Fitting an antibody to a helix-turn-helix protein

This site mixes opposite charges, polar amides and oily side chains across helices and loops. Burying any polar group costs it the company of water, so a binder must offer chemical partners as well as a matching shape. The target is a helix-turn-helix type 11 domain-containing protein from Gammaproteobacteria, and the binder is an antibody Fv. All structures and binding outcomes here are computed, with no experiment behind them.

Target sequence: MGNHAWVERDDLMIFFLCKFGVENSPLSKQEIADKIGVSLGSVSYRIGNFNAINGVGSATNFAKLSLKVHEQYSNFSIQKLKAIAFT

Starting design: VH: EVQLVESGGGLVQPGGSLRLSCVASGFTISDYTMNWVRQAPGKGLEWLSYISGDGGSTYYADSVKGRFTISRDNAKNSMYLQMNSLRAEDTAVYYCVRSNFNPRVLPSPGRLDSWGQGTLVTVSS VL: DIVMTQSPLSLPVTPGEPASISCRSSQSVDINGISMLDWYLQKPGQSPQLLIYLDDYRASGVPDRFSGSGSGTDFTLKISRVEAEDVGVYYCMQRLEGATFGQGTRLEIK

This is the structural model for those sequences.
């Protein structure tokens, strides 16, 4: 966890993974972790924020920034979200 | 440009019914949660109801529950409010309001980011 | 039901001076440390508009002289330097369970 200060672009990449799957992502989980500057475990934990917002699985905690990203970008197409998250 | 245009307001007697319509332009209504908010003359705002983008989830304020029904027709980019058993206290300007996608775990509208101009409903003998 | 109470109800302000509006809820509007609390402005003769969402995020096009703060049951909207265009009625709104507006605060230029 460390002192990484998550920013909106970080959560956009995570949101993309959650919504569209790693198979549709231009970057692997590890590549996303490297780009953000966090561990792979932190990426997986951050995916849990979006699962909790969606009521999926057992996760119940989510960050404010993740809620903002979910609210704003849930209606974006895969093409639009890919473009803003990964360029 | 995002626009929301309400219609169907007018004068109705107590116990009567009225159907409000809202036509959206500049965005695809099915991508958003839609809401009704009213404002009695000289008074504050009162949120009434939301309906999710696919129409599968609705929620009502206690003041209108059982009397008002929110619905949408995504093919016409439109939303409606059927108001039955109207009372004098239902007299208000009724706003059509767009909100961003609400979280699934809360019975919550998203933030109310775009508002129509309102349509006046007067309930009077 | 969650009751939202604003103070003051009327707020005369000299242009260029700061303004502060308080909003209190009858119970916490927080989930996971996140305040489900928005602020709206209704200018004279206009429909309401979103100013602040989730306590402290500014809506698109809202100047940075507007800021929100608070948590739990106590929230504040601040305007660092009031301009003539800021006149209107300000509403807080909880959206943790349905939605509930405060009664409004009328900001006027004196």
């Amino acid at each position: 966890m460390g002192n990484h200060a998550w920013v909106e672009r970080d959560d956009l990449m995570i949101f993309f993974l959650c919504k569209f799957g790693v198979e549709n992502s231009p970057l692997s989980k590890q590549e996303i972790a490297d780009k953000i500057g966090v561990s792979l475990g932190s990426v997986s934990y951050r995916i849990g924020n979006f699962n909790a917002i969606n009521g999926v699985g057992s996760a119940t905690n989510f960050a404010k920034l993740s809620l903002k990203v979910h609210e704003q970008y849930s209606n974006f197409s895969i093409q639009k979200l890919k473009a803003i998250a990964f360029t | 440009e995002v626009q929301l245009v309400e219609s169907g307001g007018g004068l109705v007697q107590p116990g009567g019914s009225l159907r409000l319509s809202c036509v959206a332009s500049g965005f695809t209504i099915s991508d958003y949660t839609m809401n009704w908010v009213r404002q009695a003359p000289g008074k504050g705002l009162e949120w009434l109801s939301y309906i999710s983008g696919d129409g599968g989830s609705t929620y009502y304020a206690d003041s209108v529950k059982g009397r008002f029904t929110i619905s949408r027709d995504n093919a016409k980019n439109s939303m409606y409010l059927q108001m039955n058993s109207l009372r004098a206290e239902d007299t208000a300007v009724y706003y059509c309001v767009r909100s961003n996608f609400n979280p699934r775990v809360l019975p919550s509208p998203g933030r109310l980011d775009s508002w129509g101009q309102g349509t006046l409903v007067t309930v009077s003998s | 039901d969650i009751v939202m109470t604003q103070s003051p109800l009327s707020l005369p302000v000299t242009p260029g001076e700061p303004a502060s509006i308080s909003c209190r809820s009858s119970q916490s509007v927080d989930i996971n440390g996140i305040s489900m609390l928005d602020w709206y402005l209704q200018k004279p003769g206009q429909s309401p508009q979103l100013l602040i969402y989730l306590d402290d995020y500014r809506a698109s096009g809202v100047p940075d002289r507007f800021s929100g703060s608070g948590s739990g049951t106590d929230f504040t909207l601040k305007i660092s330097r009031v301009e003539a265009e800021d006149v209107g009625v300000y509403y807080c709104m909880q959206r943790l369970e349905g939605a509930t507006f405060g009664q409004g605060t009328r900001l006027e230029i004196k």

Numbering runs sequentially along each chain rather than by an antibody scheme. Binder residues are marked heavy-chain or light-chain when introduced, and the residues they contact belong to the target. Each step modifies the parent, the best design so far.

Problem 1. Are N to W at heavy-chain position 100 and I to V at light-chain position 34 tolerated without loss of predicted affinity?

Solution. No, predicted affinity falls sharply. In CDR-H3, W100 presses on E71 and Q72, where asparagine only grazed E71. In CDR-L1, the shorter V34 keeps F62 and K64 but loses A63 and L67. Crowding and lost hydrophobic contact are both plausible causes. The starting design remains the parent.

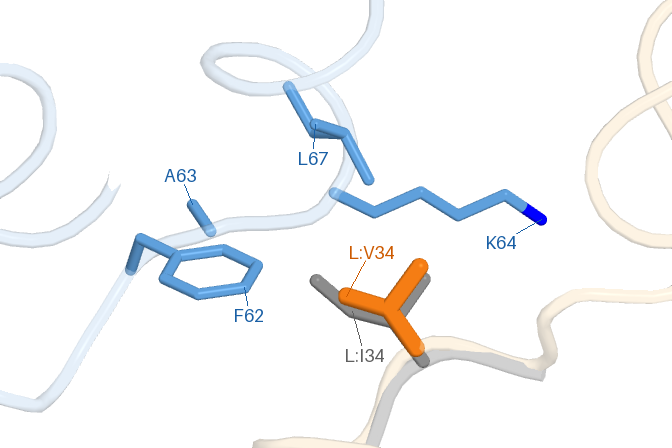
I to V at light-chain position 34 near target F62, A63, K64 and L67, with the old side chain gray, the new one orange and the target blue. The close-ups each come from a single predicted structure, whose polar contacts are dashed; the text counts only contacts that most of the models share.

Problem 2. State whether F to H at heavy-chain position 101 with R to Y at light-chain position 95 is favourable for modelled binding.

Solution. Unfavourable, by prediction. H101 trades the phenyl ring's contact with H70 and S74 for E71. In CDR-L3, neutral Y95 cannot replace arginine's salt bridge to E71, which may contribute. Neither is kept.

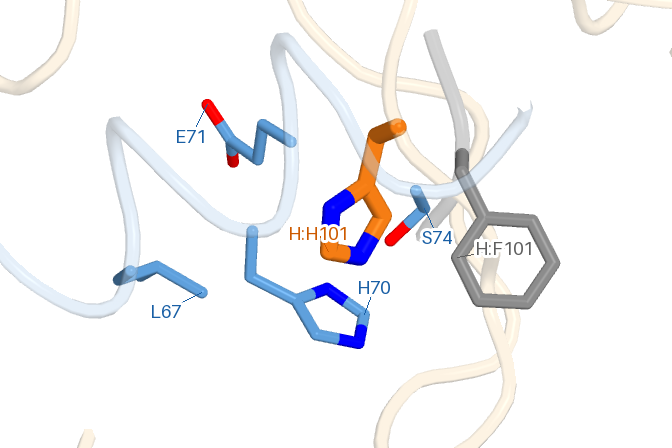
F to H at heavy-chain position 101, with target L67, H70, E71 and S74.

Problem 3. How would you describe the impact of Y to E at light-chain position 57 on predicted binding?

Solution. Positive, most likely. Tyrosine in CDR-L2 rests against K64 and K68. Glutamate preserves that packing and forms salt bridges with both lysines, so charge pairing probably explains the gain. This design becomes the parent.

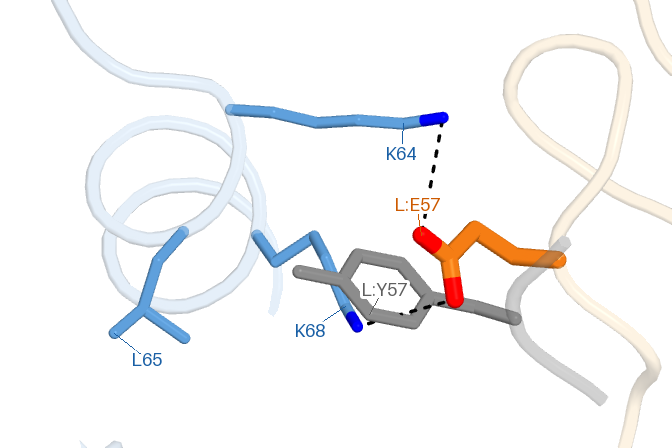
Y to E at light-chain position 57, with target K64, L65 and K68.

Problem 4. Predict the outcome of N to G at heavy-chain position 102 and P to A at heavy-chain position 103 on complex formation.

Solution. Complex formation is predicted to be favoured. N102 hydrogen-bonds to S74 and N75, whereas G102 bonds through its backbone to H70. Position 103 touches the target only lightly either way. Heavy-chain N100 gains a hydrogen bond to the E71 backbone, suggesting that a more flexible CDR-H3 settles differently. Both substitutions carry forward.

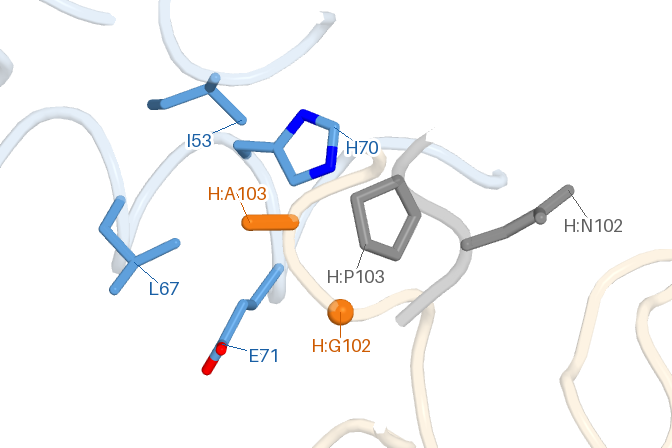
N to G at heavy-chain position 102 and P to A at 103, with the old binder laid onto the new pose beside target I53, L67, H70 and E71.

Problem 5. Say whether D to S at heavy-chain position 31 with I to R at light-chain position 31 hurts or helps predicted binding.

Solution. Neither. Heavy-chain S31 still touches N75, and light-chain R31 still lies against F62, perhaps using its hydrocarbon stem as isoleucine does. The parent stands.

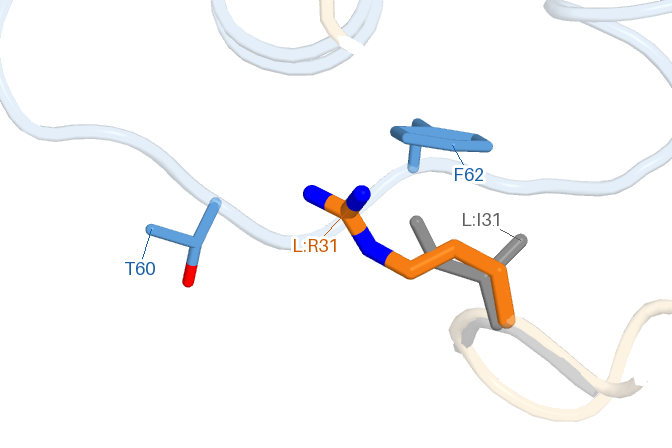
I to R at light-chain position 31, with target T60 and F62.

Problem 6. Are D to S at heavy-chain position 31 and Y to W at heavy-chain position 32 tolerated without loss of predicted affinity?

Solution. Yes, and predicted affinity even improves. Both CDR-H1 positions stay against N75, although tyrosine's hydrogen bond to it disappears. The broader indole may cover the amide better, but neither substitution is tested alone. Both enter the parent.

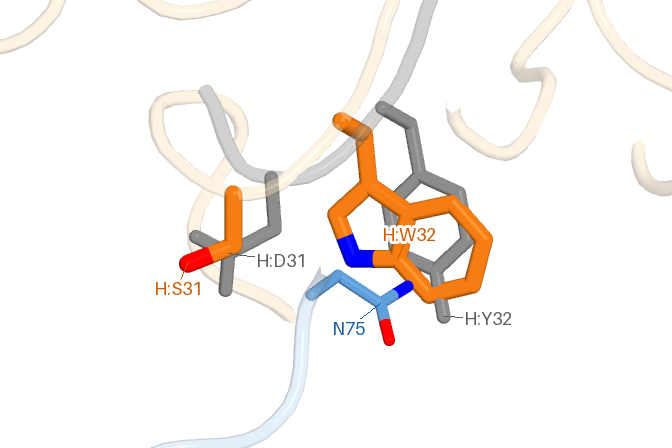
Y to W at heavy-chain position 32 and D to S at 31, with target N75.

Problem 7. State whether S to R at heavy-chain position 31 with Y to R at light-chain position 53 is favourable for modelled binding.

Solution. Strongly unfavourable, by prediction. R31 reaches S77 as well as N75. Framework Y53 only brushes K68, while R53 packs there and pairs with E71. Meanwhile heavy-chain R111 loses its salt bridge to E71, and light-chain E57 its bridge to K64. The added charge seems to disrupt existing pairs. Both are discarded.

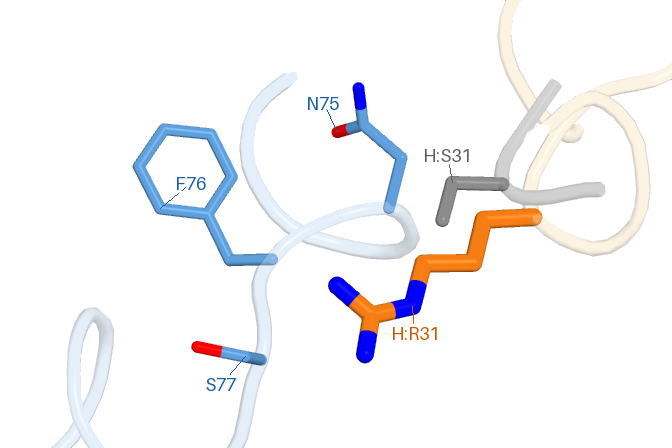
S to R at heavy-chain position 31, with target N75, F76 and S77.

Problem 8. How would you describe the impact of V to F at heavy-chain position 105 and R to G at heavy-chain position 111 on predicted binding?

Solution. Very negative, most likely. F105 reaches F62 and still touches I53, but loses valine's backbone hydrogen bond to I53. G111 gives up arginine's salt bridge to E71 and hydrogen bond to Q72. Extra oily contact apparently cannot repay these polar losses, and the parent stays.

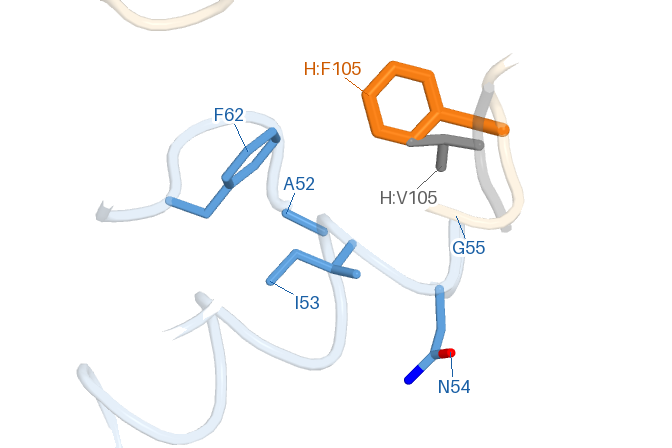
V to F at heavy-chain position 105, with target A52, I53, N54, G55 and F62.

Problem 9. Predict the outcome of F to N at heavy-chain position 101 and M to S at light-chain position 36 on complex formation.

Solution. Complex formation is predicted to be about unaffected. N101 replaces packing on S74 and N75 with a hydrogen bond to S74, while S36 loses methionine's contact with L67. These contacts may be dispensable, or gains may offset losses. Neither is adopted.

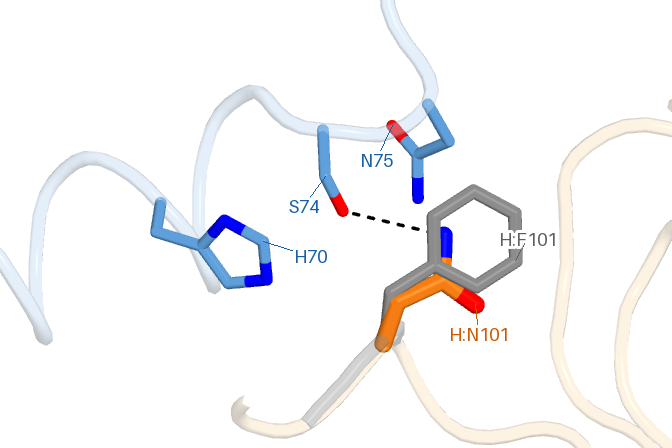
F to N at heavy-chain position 101, with target H70, S74 and N75.

Problem 10. Say whether G to T at heavy-chain position 102 with D to S at light-chain position 56 hurts or helps predicted binding.

Solution. It hurts, by a large predicted margin. T102 keeps the backbone bond to H70 and adds a hydrogen bond to E71. In CDR-L2, S56 reduces aspartate's salt bridge with K64 to a hydrogen bond. Lost charge and a branched residue in a tight loop could each matter. The parent is retained.

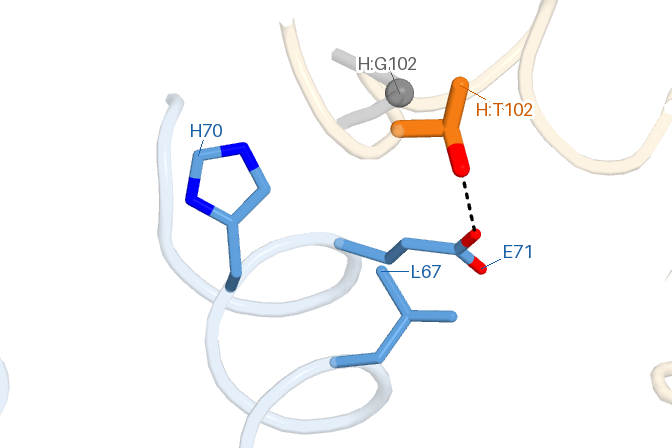
G to T at heavy-chain position 102, with target L67, H70 and E71.

Problem 11. Are N to Q at heavy-chain position 100 and L to W at light-chain position 54 tolerated without loss of predicted affinity?

Solution. No, much predicted affinity is lost. The longer Q100 touches E71 but misses its backbone hydrogen bond. W54 spreads from K64 and L67 onto K68 and E71, losing leucine's backbone bond to K64. Bulk may be displacing well-placed contacts. Neither is kept.

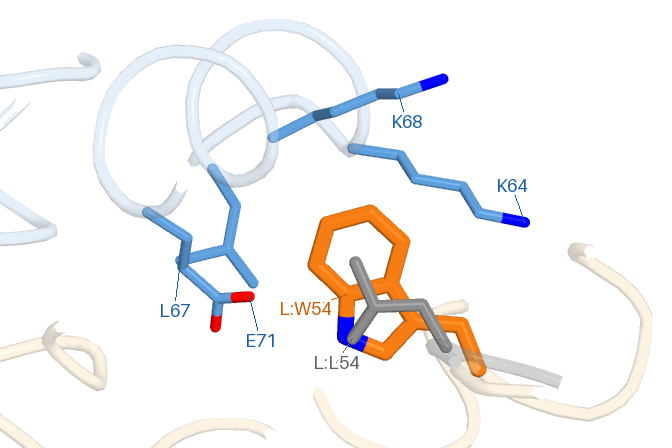
L to W at light-chain position 54, with target K64, L67, K68 and E71.

Problem 12. State whether Y to R at light-chain position 53 with D to G at light-chain position 56 is favourable for modelled binding.

Solution. Strongly unfavourable, by prediction. R53 merely skims K68, E71 and Q72, and G56 abandons K64. As in step 7, heavy-chain R111 loses its bridge to E71 and light-chain E57 its bridge to K64, hinting that R53 upsets this network. The parent stands.

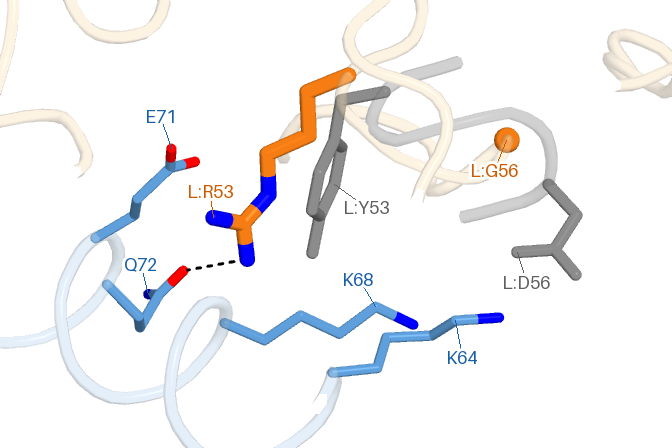
Y to R at light-chain position 53 and D to G at 56, with target K64, K68, E71 and Q72.

Problem 13. How would you describe the impact of G to N at heavy-chain position 102 on predicted binding?

Solution. Negative, most likely. The backbone bond to H70 survives, so contacts do not explain the loss. This lone reversal supports a role for glycine in step 4, perhaps through its small size or backbone freedom. Glycine stays.

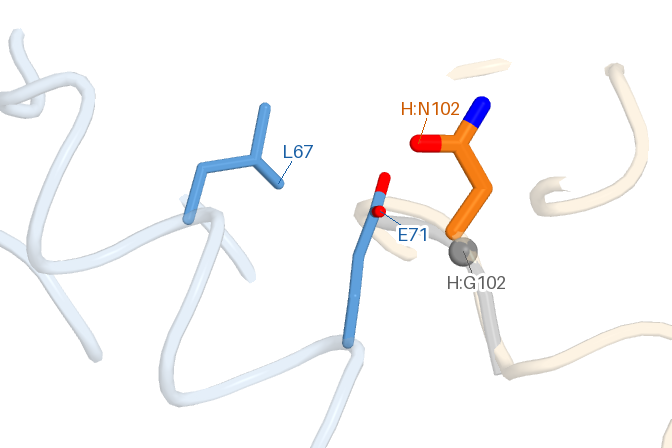
G to N at heavy-chain position 102, with target L67 and E71.

Problem 14. Predict the outcome of D to K at light-chain position 56 on complex formation.

Solution. Complex formation is predicted to be strongly disfavoured. The salt bridge to K64 vanishes, and the new lysine hardly meets the target. Like charges may repel, but serine and glycine here also accompany large losses, so the missing acid is the likely common cause. Aspartate stays.

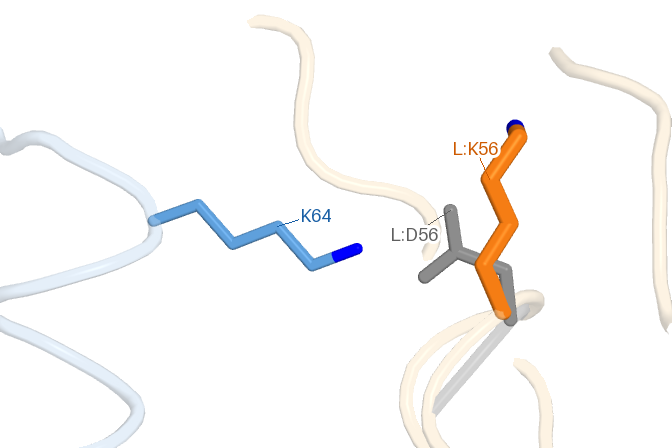
D to K at light-chain position 56, with target K64.

Problem 15. Say whether S to H at heavy-chain position 31 with I to F at light-chain position 31 hurts or helps predicted binding.

Solution. It is predicted to hurt. The rings keep the old contacts, histidine with N75 and phenylalanine with F62, while light-chain N32 slips off N61. The contacts offer little further explanation. Both are dropped.

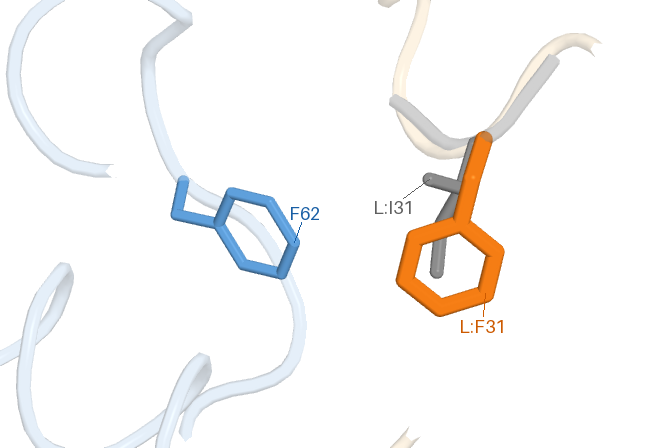
I to F at light-chain position 31, with target F62.

Problem 16. Are N to K at heavy-chain position 100 and E to D at light-chain position 57 tolerated without loss of predicted affinity?

Solution. Yes, with predicted affinity about unchanged. D57 still bridges K64 and K68, suggesting that charge matters more than length. K100 touches E71 without asparagine's hydrogen bond, so that bond alone probably does not explain step 11. The parent remains.

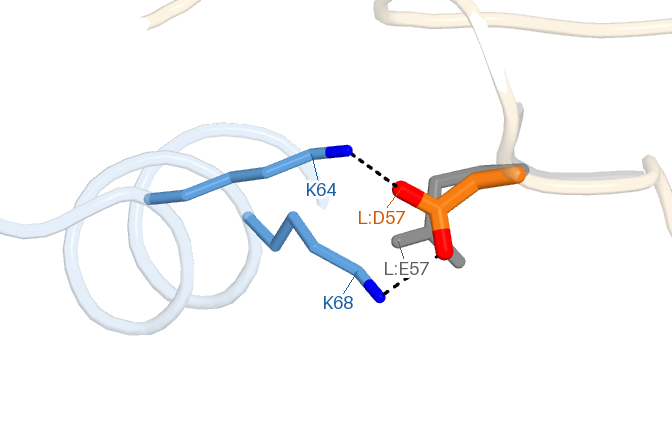
E to D at light-chain position 57, with target K64 and K68.

Problem 17. State whether R to F at heavy-chain position 111 with N to E at light-chain position 32 is favourable for modelled binding.

Solution. Unfavourable, by prediction. F111 forfeits the salt bridge to E71 and the hydrogen bond to Q72. E32 touches N61 and F62 but loses asparagine's bond to the T60 backbone, perhaps because a carboxylate cannot donate one. Neither is kept.

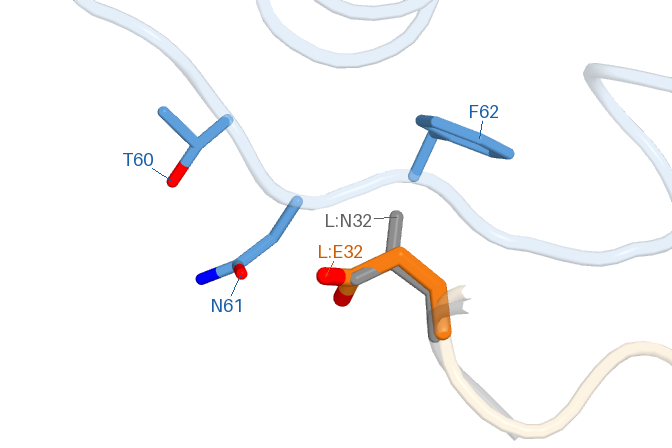
N to E at light-chain position 32, with target T60, N61 and F62.

Problem 18. How would you describe the impact of R to T at heavy-chain position 104 and V to L at heavy-chain position 105 on predicted binding?

Solution. Negative, most likely. Both positions retain backbone bonds to I53, T104 adds a hydrogen bond to N54, and L105 reaches F62. These added contacts leave the decline unexplained, and the parent stays.

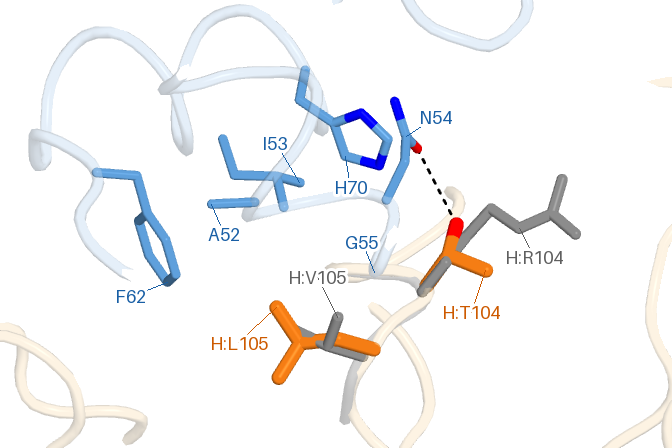
V to L at heavy-chain position 105 and R to T at 104, with target A52, I53, N54, G55, F62 and H70.

The best design is that of step 6, with heavy-chain S31, W32, G102 and A103 and light-chain E57. Its interface is confidently modelled, and it is predicted to bind far better than the start.

Final design: VH: EVQLVESGGGLVQPGGSLRLSCVASGFTISSWTMNWVRQAPGKGLEWLSYISGDGGSTYYADSVKGRFTISRDNAKNSMYLQMNSLRAEDTAVYYCVRSNFGARVLPSPGRLDSWGQGTLVTVSS VL: DIVMTQSPLSLPVTPGEPASISCRSSQSVDINGISMLDWYLQKPGQSPQLLIYLDDERASGVPDRFSGSGSGTDFTLKISRVEAEDVGVYYCMQRLEGATFGQGTRLEIK

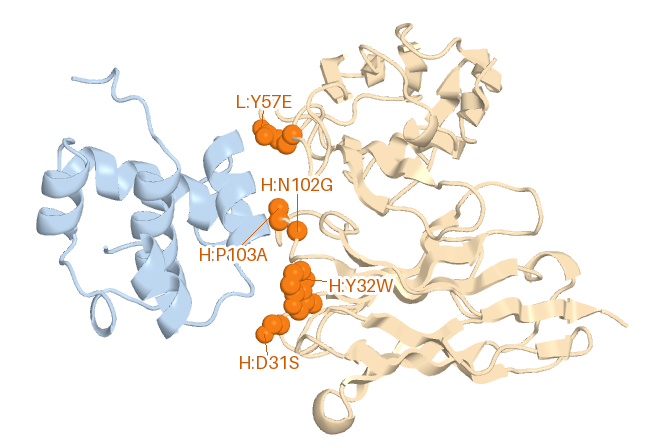
The whole final complex, with the target pale blue, the binder pale orange and side chains that differ from the start as orange spheres.

The predictions favour acids facing target K64 and K68: aspartate at light-chain 56 and glutamate, or apparently aspartate, at light-chain 57. They also favour glycine at heavy-chain 102, whose backbone meets H70. These preferences rest on single substitutions.

Paired substitutions suggest keeping heavy-chain R111 and light-chain R95 against E71, light-chain I34 and L54 over L67, light-chain N32 at the T60 backbone, and heavy-chain R104 and V105 along I53. Near N75, they favour heavy-chain S31 with W32. The models disfavour removing charge partners and, less certainly, placing arginine at light-chain 53 or adding bulk at light-chain 54 and heavy-chain 105 merely to touch more of the target.